Client: The target is a DUF695 domain-containing protein from Flavobacterium.

Target sequence: MWFSKKHREPINPFSYHESGFSFNEEHINWNDIRRVIAFKEDLITVDCIYITIELETDEYFSIHEDTPWYDEFMKKLEENIQISQTWFSDVAFPPFERNETVIYDKSKITFNQ

Starting binder sequence: QSIRERREEQLRAVEPELKALLDDEDDFVEIGLTIDAPYINKKGEPAIRRYSFLIQLRDGKYVLLGESARNQ

The predicted pose of the binder on its target:
């Protein structure tokens, strides 16, 4: 465990590359992402959306919508993998339910079509 | 004991030190925390998974900024 006092906004832990992204020096390749799952967690009086990135190796990375860098992260994700166009509506409604939704599934992108 | 319970226990153990760092409302503490736990890998073998958390203490609240799990 480490901790430090800060007087400014925290340093952005994300960096983005053509092959993937890094979070706190841990790199994840776009091509290794098996599924992206969105769900809501009830934080007393408000819902909060969580995004979980699942890798082919059962490893994961998770972030929630109140994280300061969330909007940029979601934009980069949508630019690099085929995120469902309706994912927000599918997760957001009805309110106050978990609504766990697979918003990207690598196994469903290939084949036949 | 769940990974969340272990995380909360470790935060409680250092909470006096964390709060002692905060003497201004604009201040915050950034916290990196890792927890290693046993799991059974795809080969059915015992192994270790490392859970990593980036946490901010601001305005008396702990906020989880990000979480990962990596196989060791």
């Amino acid at each position: 465990m480490w901790f430090s006092k800060k007087h400014r906004e925290p340093i952005n832990p994300f960096s983005y590359h053509e092959s993937g992204f890094s979070f706190n020096e841990e790199h994840i390749n776009w091509n290794d992402i098996r599924r992206v799952i969105a769900f809501k967690e009830d934080l007393i009086t408000v819902d909060c959306i969580y995004i979980t990135i699942e890798l082919e190796t059962d490893e994961y990375f998770s972030i929630h919508e109140d994280t300061p860098w969330y909007d940029e992260f979601m934009k980069k994700l949508e630019e690099n993998i085929q995120i469902s166009q309706t994912w927000f509506s599918d997760v957001a409604f009805p309110p106050f339910e978990r609504n766990e939704t697979v918003i990207y599934d690598k196994s469903k992108i290939t084949f036949n079509q | 004991q769940s990974i969340r319970e272990r995380r909360e226990e470790q935060l409680r153990a250092v909470e006096p030190e964390l709060k002692a760092l905060l003497d201004d409302e604009d201040d915050f503490v950034e916290i990196g925390l890792t927890i290693d736990a046993p799991y059974i890998n795809k080969k059915g073998e015992p192994a270790i998974r490392r859970y990593s958390f980036l946490i901010q203490l601001r305005d008396g609240k702990y906020v989880l900024l990000g979480e990962s799990a990596r196989n060791q």

Consultant: Every structure and outcome here is a computed prediction, and none is an experimental measurement.

Client: The first design gives the binder phenylalanine in place of both Gln10 and Tyr62. Gln10, in the helix, grazes target Met1, while Tyr62, in the third strand, has no lasting contact. What happens?

Consultant: Predicted affinity increases, so this becomes the template, the design that further mutations build on. Neither phenylalanine keeps a steady contact. The binder shifts, its helix trading target Met1 and Phe3 for Trp2, Phe39 and Tyr50, but the contacts do not show which mutation helps.

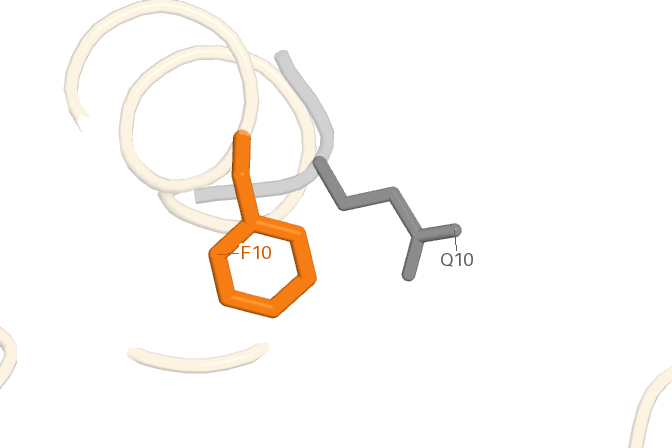
Phenylalanine (orange) in place of Gln10 (gray), with the earlier binder overlaid on the new pose and no target residue, otherwise blue, near enough to draw. The close-ups each come from a single predicted structure, whose polar contacts are dashed; the description keeps to bonds found in a majority of the models.

Client: What about tyrosine in place of Asp26 and tryptophan in place of Glu67? The loop aspartate forms salt bridges with target Lys6 and Arg8. The third-strand glutamate hydrogen-bonds to target Tyr60 and pairs backbones with Ser62.

Consultant: Predicted affinity decreases sharply. Both rings rest against the old partners, but the salt bridges and the bond to Tyr60 disappear. Losing those polar interactions is a plausible cause, though either mutation could dominate.

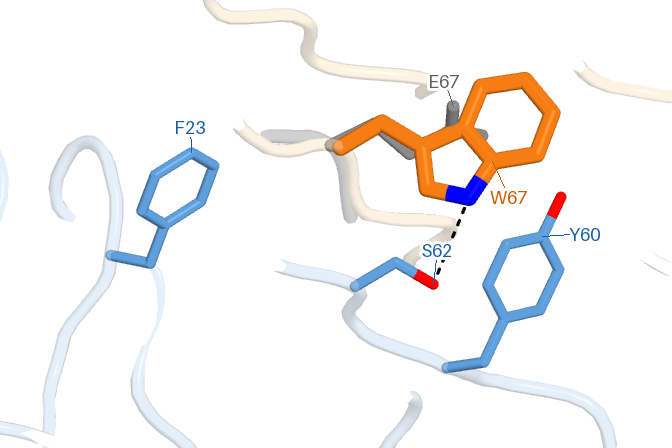
Tryptophan in place of Glu67, with target Phe23, Tyr60 and Ser62.

Client: And valine in place of Ile31, with glutamine in place of Leu54? Ile31, in the first strand, brushes target Ser4 and Lys5. Leu54, in the second, lies against target Pro13, Phe23 and Trp69.

Consultant: The pair decreases predicted affinity. The binder moves, and its valine makes only glancing contact. Gln54 keeps target Phe23 and hydrogen-bonds to Asn24, but leaves Pro13 and Trp69. A polar amide probably suits that hydrophobic patch poorly, although the valine may contribute.

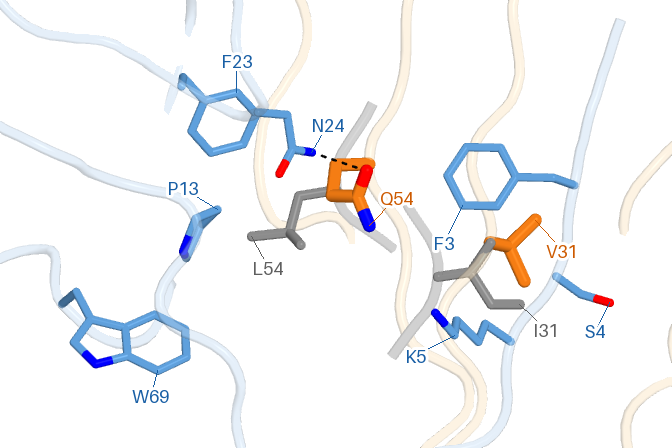
Glutamine in place of Leu54 and valine in place of Ile31, with target Phe3, Ser4, Lys5, Pro13, Phe23, Asn24 and Trp69.

Client: Suppose we put glutamine in place of Glu30 and aspartate in place of Gln56. Glu30, in the first strand, pairs backbones with target His7 and contacts Pro10 and Ile11. Gln56, in the second, skims target Pro10, Pro68 and Trp69.

Consultant: There is a large decrease in predicted affinity. In a shifted pose, Gln30 retains only the backbone pairing and Asp56 has no stable partner. Weaker contact around target Pro10 may matter, but this design cannot separate the mutations.

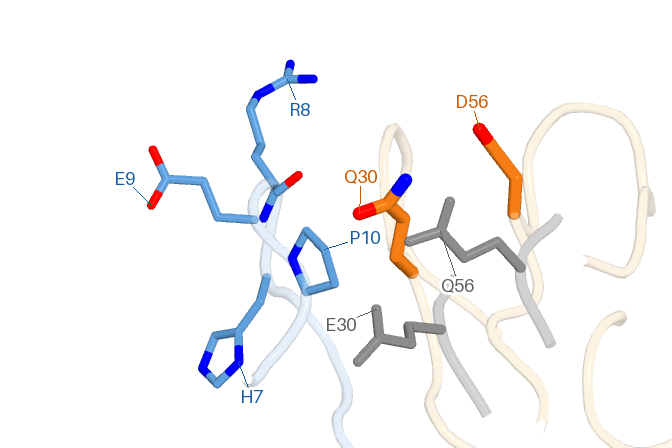
Glutamine in place of Glu30 and aspartate in place of Gln56, with the earlier binder overlaid on the new pose, near target His7, Arg8, Glu9 and Pro10.

Client: What does asparagine in place of Gln56 do alone, given how lightly the glutamine touches the target?

Consultant: Predicted affinity decreases steeply. Asn56 holds no steady contact, the binder repositions, and its Asp23 loses salt bridges to target Lys6 and Arg8. Asparagine and aspartate are both shorter than glutamine, so reach may matter, though such faint contacts hardly explain so large an effect.

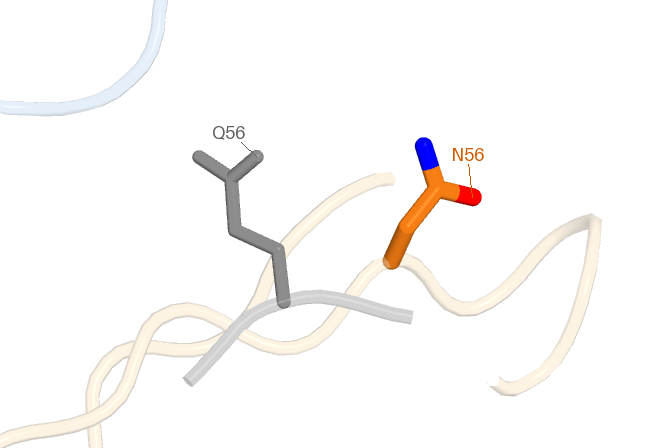
Asparagine in place of Gln56, with the earlier binder overlaid on the new pose and no target residue close enough to show.

Client: How about glutamate in place of Asp26 and alanine in place of Ser52? Asp26 has its salt bridges to target Lys6 and Arg8, and Ser52, in the second strand, just reaches target Phe23, Asn24 and Glu26.

Consultant: Here predicted affinity decreases. Glu26 on the binder preserves the salt bridges and Ala52 remains peripheral, but binder Asp23 loses target Lys6. The longer acid may disturb the loop, or the missing hydroxyl may count.

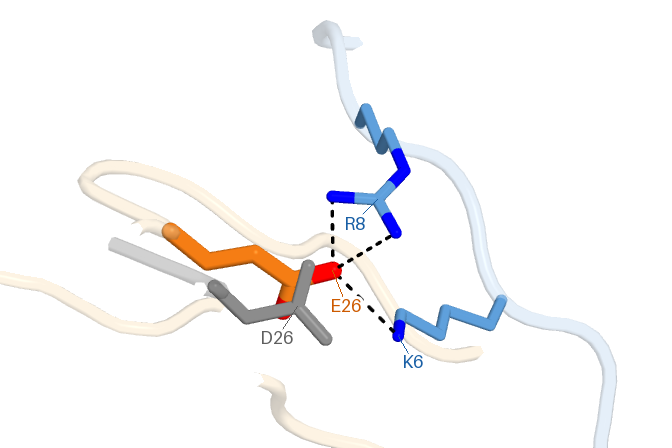
Glutamate in place of Asp26, with target Lys6 and Arg8.

Client: Take leucine in place of Tyr51 and asparagine in place of Leu54. Tyr51, in the second strand, grazes target Tyr60, and Leu54 covers target Pro13, Phe23 and Trp69.

Consultant: The result is a decrease in predicted affinity. The pose changes, Leu51 still only grazes Tyr60, and Asn54 keeps just Phe23. Both amides at position 54 give up hydrophobic contact, suggesting that the patch prefers leucine, though neither appears alone.

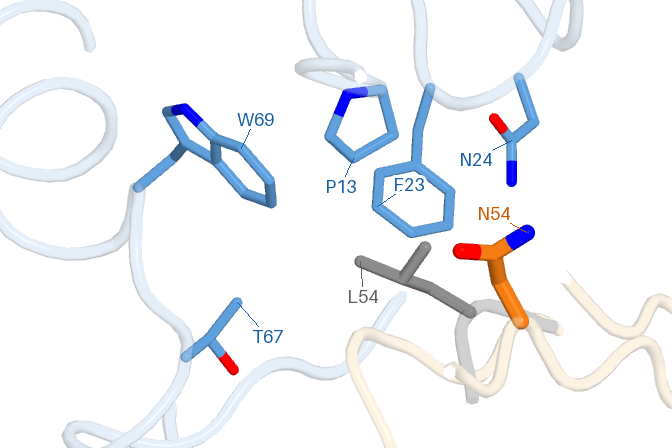
Asparagine in place of Leu54, with target Pro13, Phe23, Asn24, Thr67 and Trp69.

Client: In the helix, what of tyrosine in place of Arg4 and isoleucine in place of Arg7? The backbone of Arg4 hydrogen-bonds to target Glu41, and Arg7 bonds to target Tyr50.

Consultant: Predicted affinity is about the same, and the template stays. Neither new residue engages the target consistently. The binder shifts and its Asp27 gains a salt bridge to target Lys6, so the helix contacts seem dispensable or replaceable.

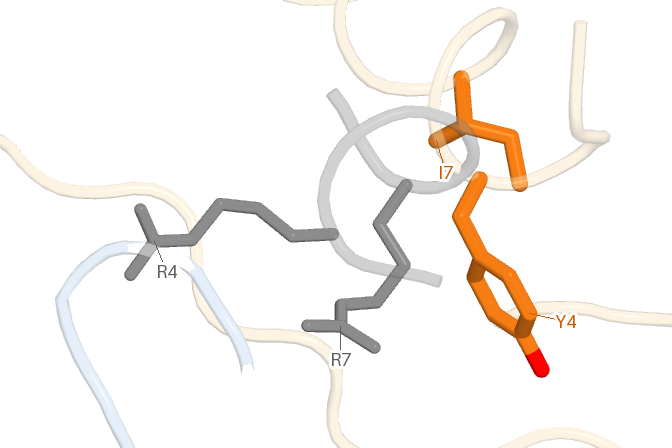
Tyrosine in place of Arg4 and isoleucine in place of Arg7, with the earlier binder overlaid on the new pose and no target residue in drawing range.

Client: Consider phenylalanine in place of Leu57 and alanine in place of Gly66. Leu57, in the second strand, has no regular contact. Gly66, in the third, sits at the fringe of target Phe23, Ser62 and Ile63.

Consultant: Predicted affinity increases, and both mutations enter the template. Phe57 has no steady partner, while Ala66 nestles against target Phe23, Phe61 and Ile63. The binder resettles, its first strand pairing with target Trp2 and Ser4. The methyl group plausibly fills a small hydrophobic hollow, but Phe57 could help indirectly.

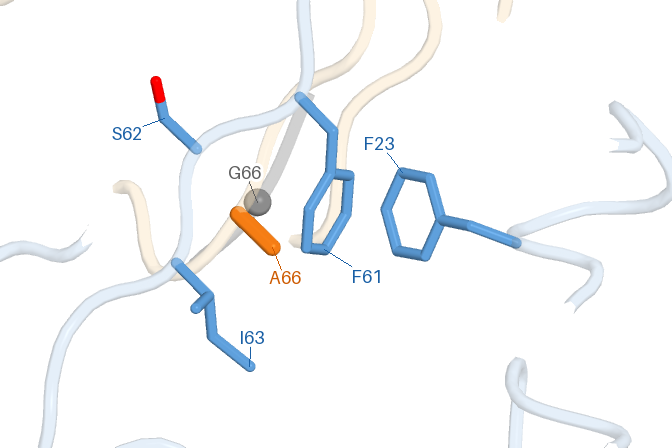
Alanine in place of Gly66, with target Phe23, Phe61, Ser62 and Ile63.

Client: What follows from tyrosine in place of Ile31 and leucine in place of Ala66? Ile31 now rests on target Phe3, and Ala66 occupies that hollow.

Consultant: Predicted affinity hardly changes, so neither is kept. In an altered pose, Tyr31 merely brushes target Ser4, while Leu66 meets target Phe14, Phe23 and Trp69. A larger nonpolar group seems tolerated at position 66, though the mutations may offset each other.

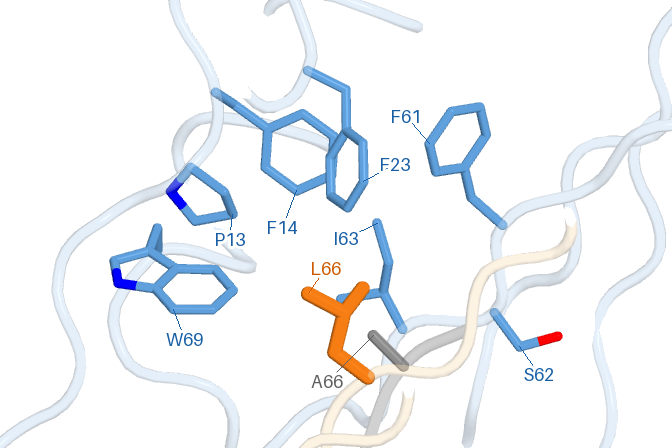
Leucine in place of Ala66, with target Pro13, Phe14, Phe23, Phe61, Ser62, Ile63 and Trp69.

Client: And phenylalanine in place of Arg49, the second-strand residue that forms a salt bridge with target Asp58?

Consultant: That decreases predicted affinity. The ring lies against target Asp58 and Glu59 but cannot complement their negative charge, which is the likely cost. As the binder moves, its Arg50 also loses a salt bridge to target Glu26.

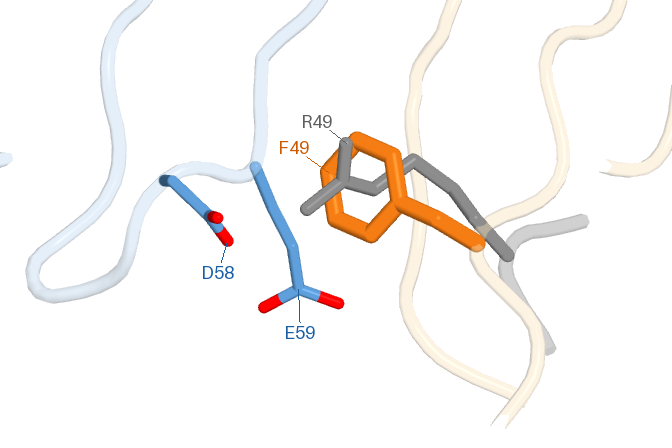
Phenylalanine in place of Arg49, with target Asp58 and Glu59.

Client: How does serine fare in place of Ala66, whose partners are target Phe23, Phe61 and Ile63?

Consultant: Predicted affinity decreases. Ser66 keeps only Phe23, and the shifted first strand loses its pairing with target Trp2 and Ser4. A hydroxyl is probably unwelcome among these nonpolar side chains, consistent with alanine and leucine both being accommodated.

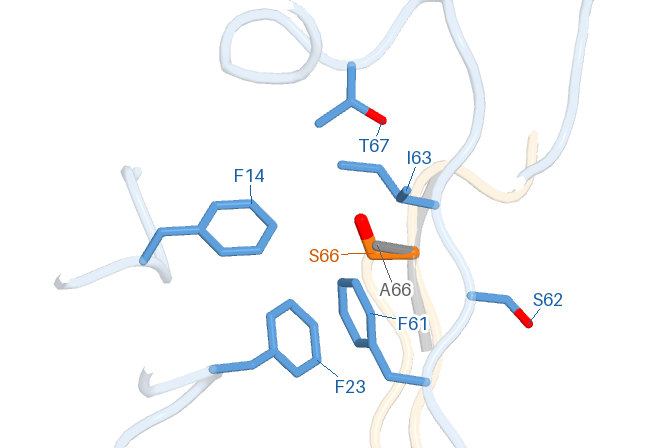
Serine in place of Ala66, with target Phe14, Phe23, Phe61, Ser62, Ile63 and Thr67.

Client: What about tyrosine in place of Glu30? In this template, the glutamate pairs backbones with target Ser4 and leans on Trp69.

Consultant: This gives an increase in predicted affinity and a new template. Tyr30 preserves the pairing and lies against target Trp2, Pro10 and Pro68. Aromatic rings pack well with tryptophan and proline, so this surface probably suits tyrosine better than an acid.

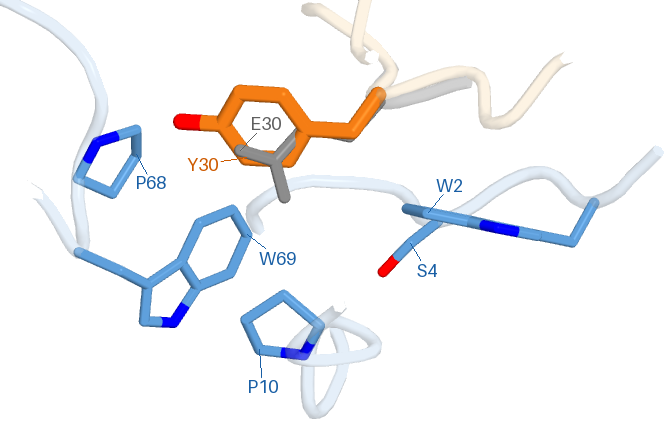
Tyrosine in place of Glu30, with target Trp2, Ser4, Pro10, Pro68 and Trp69.

Client: Say we have glutamine in place of Gly32 and proline in place of Ala69. Gly32, in the first strand, pairs backbones with target Trp2, and Ala69, in the third, does so with target Tyr60.

Consultant: Predicted affinity decreases greatly. Both pairings vanish as the binder shifts, leaving Gln32 on target Pro10 and Pro69 against target Glu26, Ile28, Leu55 and Phe61. Proline lacks the backbone hydrogen that strand pairing uses, and glutamine may crowd the space glycine leaves. Either could be responsible.

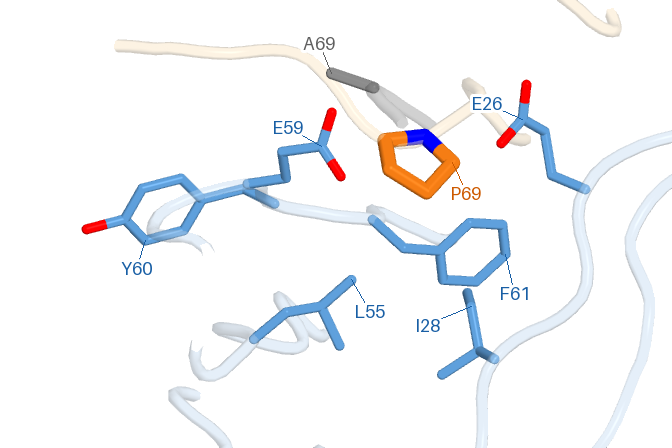
Proline in place of Ala69, with target Glu26, Ile28, Leu55, Glu59, Tyr60 and Phe61.

Client: What happens with serine in place of Phe28 and lysine in place of Ile31? The loop residue Phe28 lies along target Lys6 and pairs with its backbone, while Ile31 contacts target Phe3.

Consultant: The decrease in predicted affinity is large. The pose changes, Ser28 has no lasting partner, and Lys31 only skims target Trp2. Stripping hydrophobic side chains from this edge probably loosens its hold on the target's N-terminal segment, though their shares are unclear.

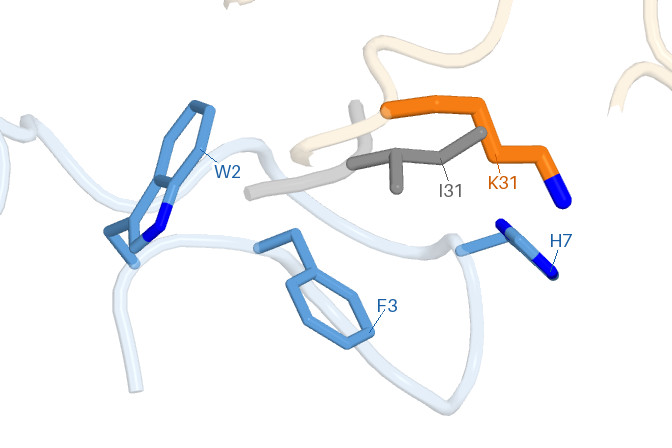
Lysine in place of Ile31, with target Trp2, Phe3 and His7.

Client: And glutamate in place of Asp27, with tryptophan in place of Phe28? Asp27, in the same loop, hydrogen-bonds to target His7, and Phe28 holds target Lys6.

Consultant: Predicted affinity is essentially unchanged, and the template stands. Glu27 keeps the hydrogen bond and adds a salt bridge to target Lys5, while Trp28 reproduces the phenylalanine's contacts. Retaining an acid and an aromatic ring seems enough to preserve the fit.

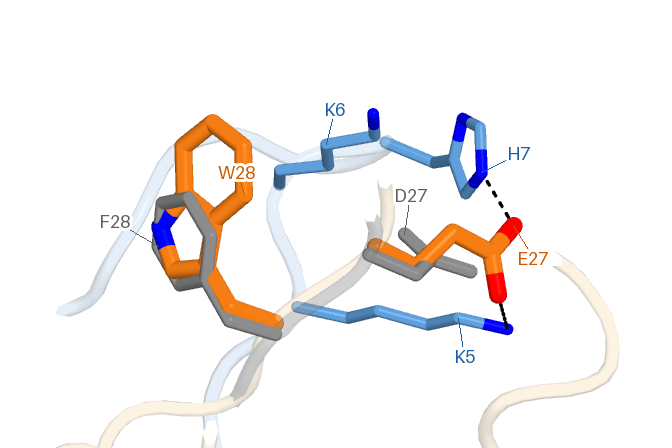
Tryptophan in place of Phe28 and glutamate in place of Asp27, with target Lys5, Lys6 and His7.

Client: Which design is best overall?

Consultant: The one that introduces Tyr30, and also carries Phe10, Phe57, Phe62 and Ala66. Its predicted affinity is far above the starting binder's, and its interface is modelled with confidence.

Final binder sequence: QSIRERREEFLRAVEPELKALLDDEDDFVYIGLTIDAPYINKKGEPAIRRYSFLIQFRDGKFVLLAESARNQ

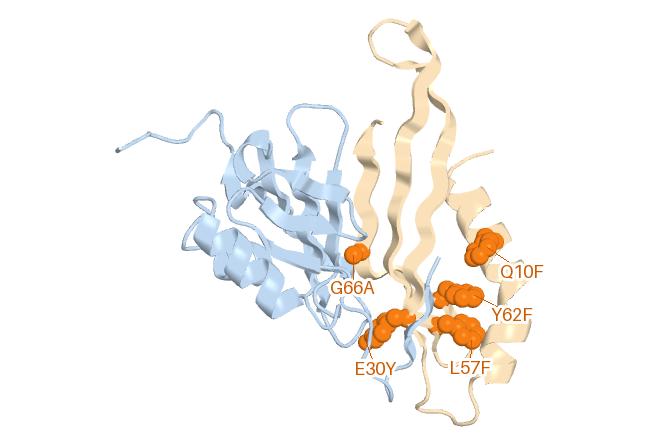
The final complex, with the target pale blue, the binder pale orange and side chains that differ from the start as orange spheres.

Client: So what does this target want from a binder?

Consultant: The predictions favor backbone pairing along both edges of the binder's sheet. Binder positions 28, 30 and 32 pair with target Lys6, Ser4 and Trp2, while 65, 67 and 69 pair with target His64, Ser62 and Tyr60.

Among side chains, they favor tyrosine at binder position 30 against target Trp2, Pro10 and Pro68, a nonpolar residue such as alanine at 66 beside target Phe23, and arginine at 49 facing target Asp58. Evidence from paired mutations also supports an aromatic ring at 28, leucine at 54 and glutamate at 67.

They disfavor serine at 66, phenylalanine at 49 and shortening Gln56. Less certainly, it is best to avoid amides at 54, lysine at 31, and anything likely to interrupt strand pairing, such as bulk at 32 or proline at 69.